Designing a minibinder against a DUF1330 domain-containing protein

The target is a DUF1330 domain-containing protein from Pseudomonadota.

Target sequence: MPKAYWIARVNVSDPQAYAGYMALGPAALIAGGGTLLSRGGRSVALEGPEPSERTVVIEFPSMEAAQACHDSPAYRAAREKRHGAAEVEILIVEGLD

Starting minibinder: GEDETALEAFEAFFRGALPERKIKEGIEKFFEYVRAVESGEEKKAIKLLKELIDMIPDEKAKRLGEEFLEWFIDEMEWVSKLRRRKKQ

Folding the sequences together gives this model.
């Protein structure tokens, strides 16, 4: 099955509240089969809008695994902790064979 | 409430990773870890997470816990920098 790539762009409005997400989020992503490819590395906007404060890239074993992780009770719990604390855009994209 | 249901999901994960005699201690540490993060007690949270990881006998599961710990430390540092910038 092709790998899938979870790409998140994060801008934090309330850092104290966002810490609550950090207690749970990474654990949920790792438990869902995610492998961290980039966390907080330098990002540069070559074309398009300025980069978010943080870009996270995670590899999952499949599109189905990435979707299941996002829909899991563990990730939903983490997501609730960041509600109102950050603007987050997440997409998943299927890799090559 | 919903927070308790979410914590139950994480507890179930750690119950699978810990030996039977350590499950109660592990659950208590996990709750302490979450409370420490929410209270801004970052050093305590890191210590509790390290202790939880040290209780895991399976090396593959222990390495996953260590990956989580590394990620957590990086993110807490980043959040700390954001707190300073947004105050100014």
């Amino acid at each position: 099955m092709p790998k899938a790539y979870w790409i998140a762009r994060v801008n934090v409005s309330d850092p104290q509240a966002y810490a609550g997400y950090m207690a749970l989020g990474p654990a949920a992503l790792i438990a869902g089969g995610g492998t961290l490819l980039s966390r907080g590395g330098r990002s540069v906007a070559l074309e398009g809008p300025e980069p978010s404060e943080r870009t996270v890239v995670i590899e999952f074993p499949s599109m189905e695994a990435a979707q299941a992780c996002h829909d899991s009770p563990a990730y939903r719990a983490a997501r609730e902790k960041r509600h109102g604390a950050a603007e987050v855009e997440i997409l998943i994209v299927e890799g090559l064979d | 409430g919903e927070d308790e249901t979410a914590l139950e999901a994480f507890e179930a994960f750690f119950r699978g990773a810990l030996p039977e005699r350590k499950i109660k201690e592990g659950i208590e540490k996990f709750f302490e870890y979450v409370r420490a993060v929410e209270s801004g007690e970052e050093k305590k949270a890191i210590k509790l997470l390290k202790e939880l990881i040290d209780m895991i006998p399976d090396e593959k599961a222990k390495r996953l816990g260590e990956e989580f710990l590394e990620w957590f430390i990086d993110e807490m540092e980043w959040v700390s920098k954001l707190r300073r910038r947004k105050k100014q």

Every structure and outcome here reflects how a predictive model sees the interface, and none is a laboratory measurement.

The first mutant, Met76Leu in the binder's fourth helix, ranks level with its parent, the starting design. Methionine lies against target Ala19, whereas leucine meets target Met22. One hydrophobic contact seems to stand in for another, and the parent stays.

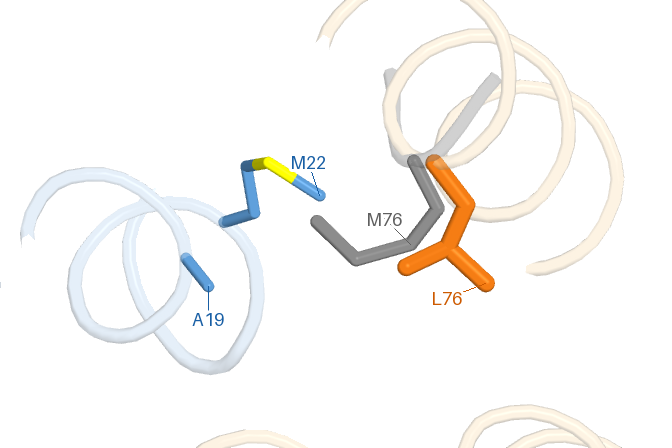
Met76Leu near target Ala19 and Met22, with the old side chain in gray, the new one in orange and target residues in blue. In every panel, a dashed line is a polar contact in that particular model; the text counts only contacts that most of the models share.

Glu75Leu with Trp78Ile ranks far lower. In the parent, Glu75 touches target Met22 and forms a salt bridge with target Arg54, while Trp78 covers target Val12, Tyr18 and Arg54. The mutant cannot be placed reliably on the target, so its contacts are unknown. Losing both a charge pair and a broad ring probably costs too much, though their shares cannot be separated.

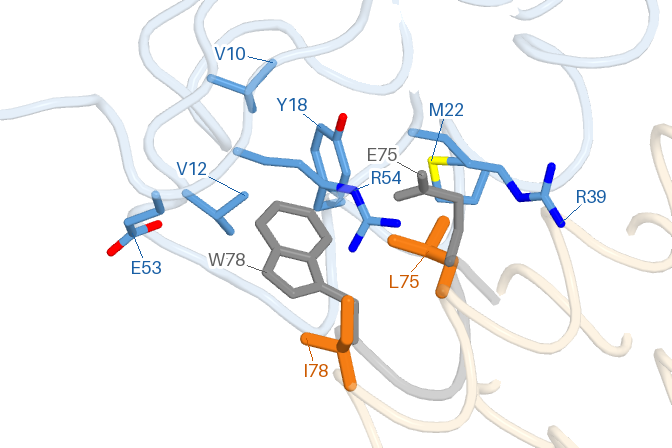
Glu75Leu and Trp78Ile laid onto the parent's pose, near target Val12, Tyr18, Met22 and Arg54.

Val79Pro is a poorer predicted binder. Valine rests against target Pro15, but the proline finds no consistent partner, and binder Trp78 and Leu82 lose target Tyr18 and Val12, respectively. Proline lacks a backbone amide hydrogen and may distort this stretch of the fourth helix.

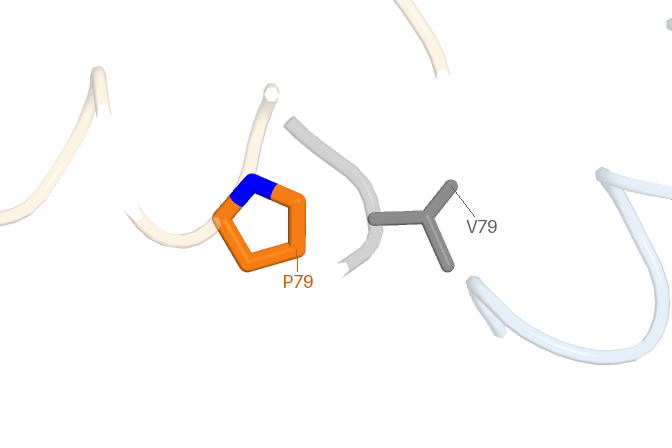
Val79Pro, with the old binder laid onto the new pose.

Ala12Leu with Lys86Gly ranks higher and becomes the parent. In the binder's first helix, Ala12 has no lasting contact, while leucine reaches target Ala28, Ala31 and Ala74. In the terminal loop, glycine gives up the lysine's hydrogen bond to the target Val12 backbone, its contact with Pro15 and its salt bridge with Glu53. Binder Phe13 also gains target Ala27 and Ile30, as Phe10 leaves Ala27 and Ala28. Better coverage of this alanine-rich surface is a plausible explanation, but neither mutation is tested alone.

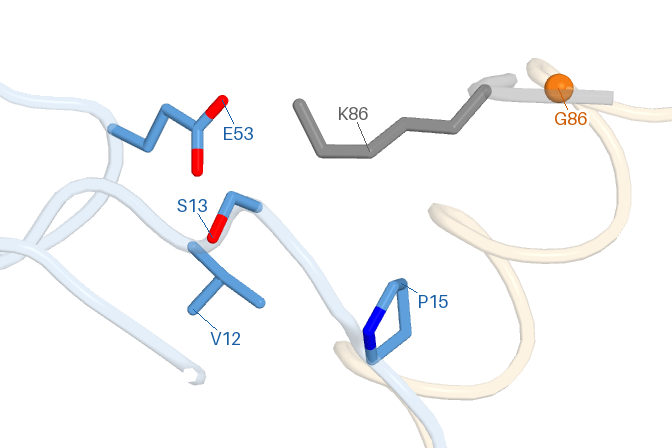
Lys86Gly beside target Val12, Ser13, Pro15 and Glu53.

The mutant carrying Glu75Ile and Arg85Tyr ranks lower. Isoleucine keeps the contact with target Met22 but cannot make the salt bridge to Arg54, and neither residue at binder position 85 engages the target steadily. This is another setback involving Glu75, which suggests that its charge matters, although a second mutation accompanies it both times.

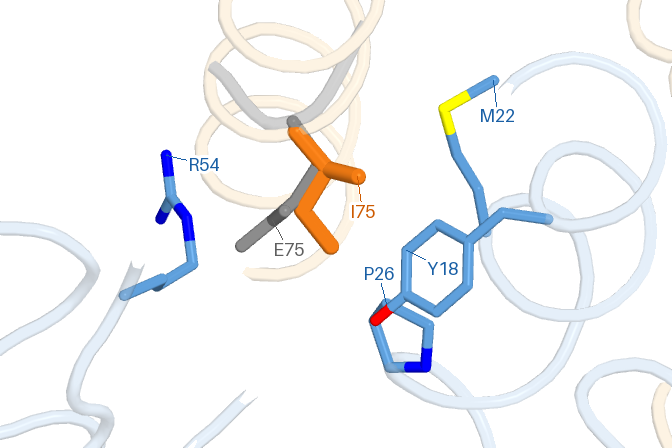
Glu75Ile among target Tyr18, Met22, Pro26 and Arg54.

Phe68Asn together with Asp74Glu makes a poorer predicted binder. The phenylalanine, in the fourth helix, lies over target Pro26 and Ala27. Asparagine touches Ala27 and hydrogen bonds to its backbone but loses Pro26. At binder position 74, the salt bridge moves from target Arg54 to Arg39. Since a charge pair survives, the missing ring is the likelier cause.

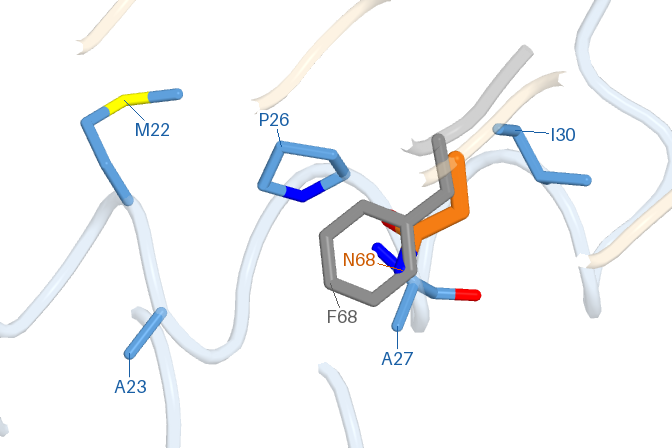
Phe68Asn near target Ala23, Pro26, Ala27 and Ile30.

Trp78Tyr leaves the ranking about where it is and is not kept. Tyrosine retains the tryptophan's contacts with target Val12 and Arg54 but loses Tyr18 and Glu53. Elsewhere, binder Arg85 pairs with target Glu53, while binder Asp74 loses its bridge to Arg54. A smaller aromatic ring appears adequate here.

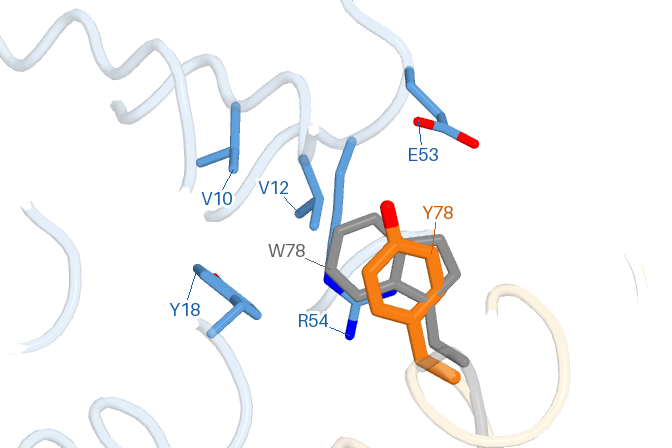
Trp78Tyr beside target Val12, Tyr18, Glu53 and Arg54.

With Thr5Phe and Asp74Ser, the mutant ranks about even, so the parent stays. Thr5, in the first helix, touches target Ala77, and phenylalanine extends this to Glu80 and Lys81. Serine trades the aspartate's salt bridge with target Arg54 for a simple contact with Arg39. The mutations may offset each other, or both may matter little.

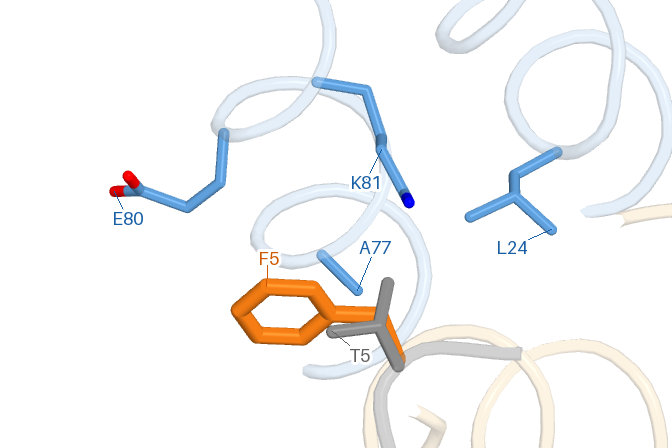
Thr5Phe near target Leu24, Ala77, Glu80 and Lys81.

Phe30Lys with Glu70Ala is a much poorer predicted binder. Phe30, in the second helix, sits against target Leu24, a contact that lysine fails to hold. Binder position 70 only grazes target Arg39 with either side chain. The first helix suffers too, as binder Thr5, Ala9 and Leu12 each lose a partner. Putting a charge into a hydrophobic site is the probable cause, though Glu70Ala may contribute.

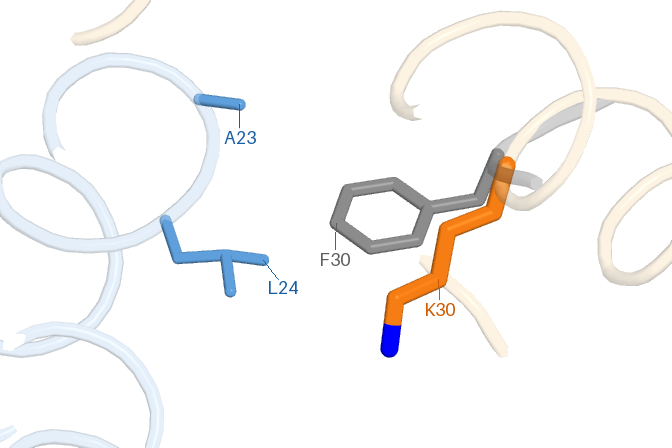
Phe30Lys beside target Ala23 and Leu24.

Phe68Tyr ranks higher and is carried forward. Tyrosine preserves the ring's contacts with target Pro26 and Ala27 and adds a hydrogen bond to the backbone of target Ala23. The only chemical difference is a hydroxyl, so the gain probably comes from adding a polar bond without sacrificing packing.

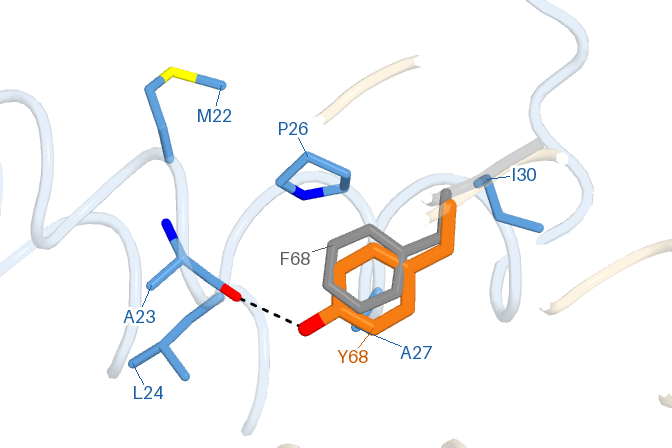
Phe68Tyr near target Ala23, Pro26 and Ala27.

On this new parent, Trp78Tyr again ranks about the same and is set aside. Tyrosine holds target Val12 and Arg54 but not Tyr18, and binder Arg85 replaces Lys87 as the partner of target Glu53. The tryptophan's reach to Tyr18 looks dispensable in both backgrounds.

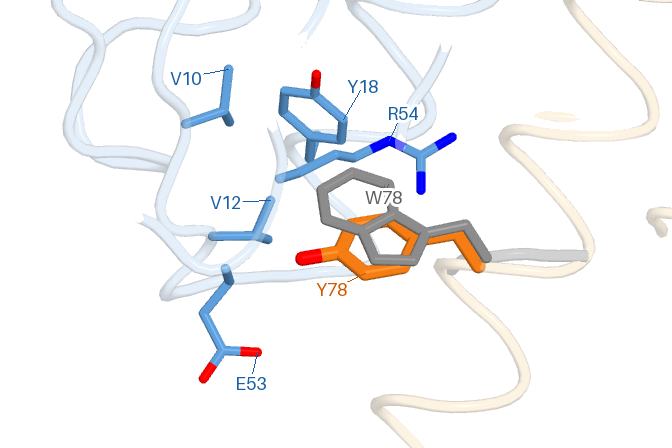
Trp78Tyr with target Val10, Val12, Tyr18, Glu53 and Arg54.

Glu67Arg, in the fourth helix, is neither a better nor a poorer predicted binder, and the parent stays. Glutamate just brushes target Ile30, whereas arginine lies along it and hydrogen bonds to the target Gly34 backbone. Binder Phe72 meanwhile loses target Met22. The added contacts bring no clear benefit.

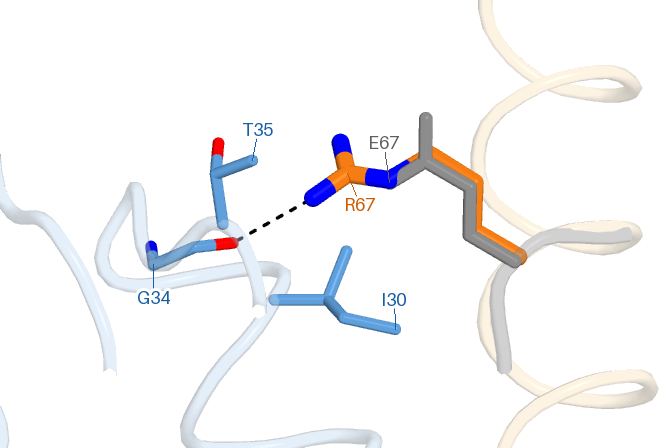
Glu67Arg near target Ile30, Gly34 and Thr35.

Trp71Phe ranks lower. The tryptophan, also in the fourth helix, spans target Pro26, Leu29 and Ile30 on a helix and Leu36, Arg39 and Ile58 on the strands. Phenylalanine keeps only Pro26, Leu29 and Leu36. The smaller ring probably underfills this largely hydrophobic pocket, and new contacts elsewhere do not compensate.

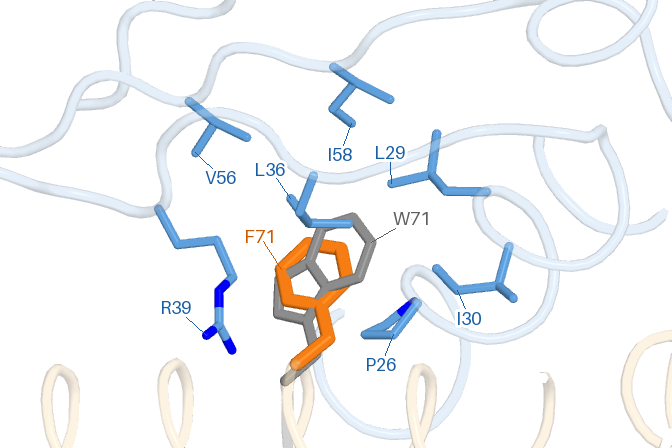
Trp71Phe among target Pro26, Leu29, Ile30, Leu36, Arg39 and Ile58.

Tyr68Met ranks far lower. Methionine still touches target Pro26 and Ala27 and even adds Ile30, but the hydrogen bond to Ala23 disappears, and binder Phe13 loses target Ala27 and Ile30. The earlier phenylalanine also lacks that bond, so its loss may be only part of the explanation. Taken with the asparagine mutant, this suggests that the position needs a rigid aromatic ring, perhaps also to support neighboring side chains.

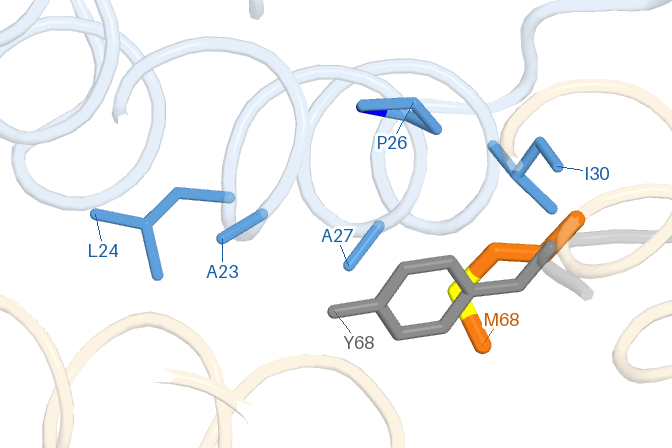
Tyr68Met near target Ala23, Pro26, Ala27 and Ile30.

Ala9Val is a better predicted binder and becomes the parent. Alanine in this first-helix position touches only target Leu24, while valine reaches both Leu24 and Ala74. The slightly larger side chain seems to fill the space between these nonpolar residues.

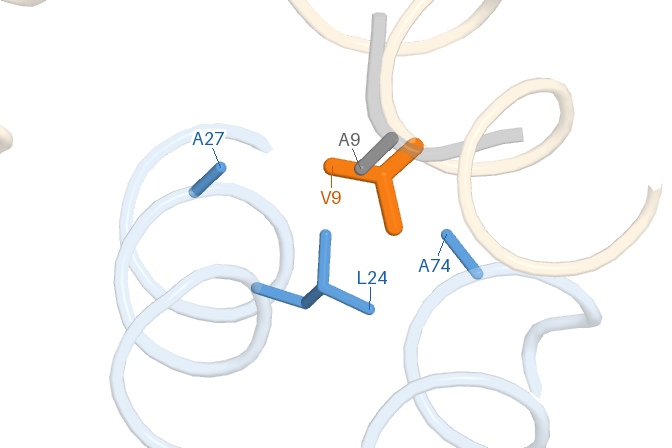
Ala9Val with target Leu24, Ala27 and Ala74.

Tyr33Met, in the second helix, ranks lower. Tyrosine both rests against target Ala23 and hydrogen bonds to its backbone, whereas methionine makes only glancing contact. As at binder position 68, the target appears to favor a ring carrying a hydroxyl.

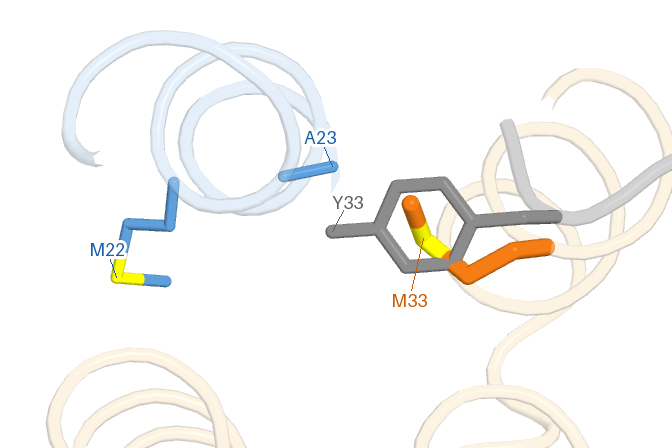
Tyr33Met beside target Met22 and Ala23.

Glu2Lys ranks on a par with the parent and is not adopted. The glutamate has no regular target partner, and lysine only skims target Lys81. This end of the binder is probably too peripheral for a charge reversal to matter.

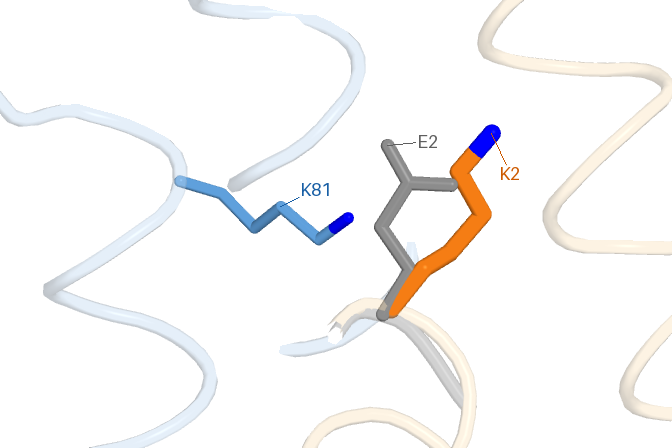
Glu2Lys near target Lys81.

The best design is therefore the Ala9Val mutant, which also carries Ala12Leu, Lys86Gly and Phe68Tyr. It ranks far higher than the start, and its interface is predicted with confidence. Its Lys87 makes the contacts with target Val12, Pro15 and Glu53 that originally belong to Lys86, which may explain why glycine is tolerated there.

Final sequence: GEDETALEVFELFFRGALPERKIKEGIEKFFEYVRAVESGEEKKAIKLLKELIDMIPDEKAKRLGEEYLEWFIDEMEWVSKLRRRGKQ

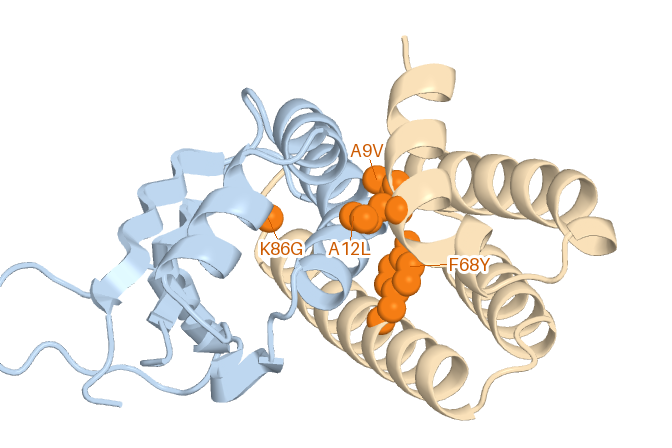
The final complex, with the target in pale blue, the binder in pale orange and side chains that differ from the start as orange spheres.

The predictions favor a binder that covers the target's helix from Ala23 to Ala31 with well-fitted hydrophobic and aromatic side chains. Binder position 71 prefers tryptophan, which reaches from that helix to the strands. Positions 33 and 68 prefer tyrosine, combining packing with a hydrogen bond to the target Ala23 backbone. Valine at binder position 9 suits target Leu24 and Ala74. On evidence from paired mutations only, the predictions also favor binder Leu12 over the alanine patch, Phe30 against target Leu24 and Glu75 opposite target Arg54. Binder position 78 accepts tryptophan or tyrosine, and positions 2, 67 and 76 tolerate the substitutions tried. The changes to avoid are a smaller ring at 71, nonaromatic residues at 33 or 68, proline at 79 and, less certainly, a charge at 30 or a hydrophobic residue at 75.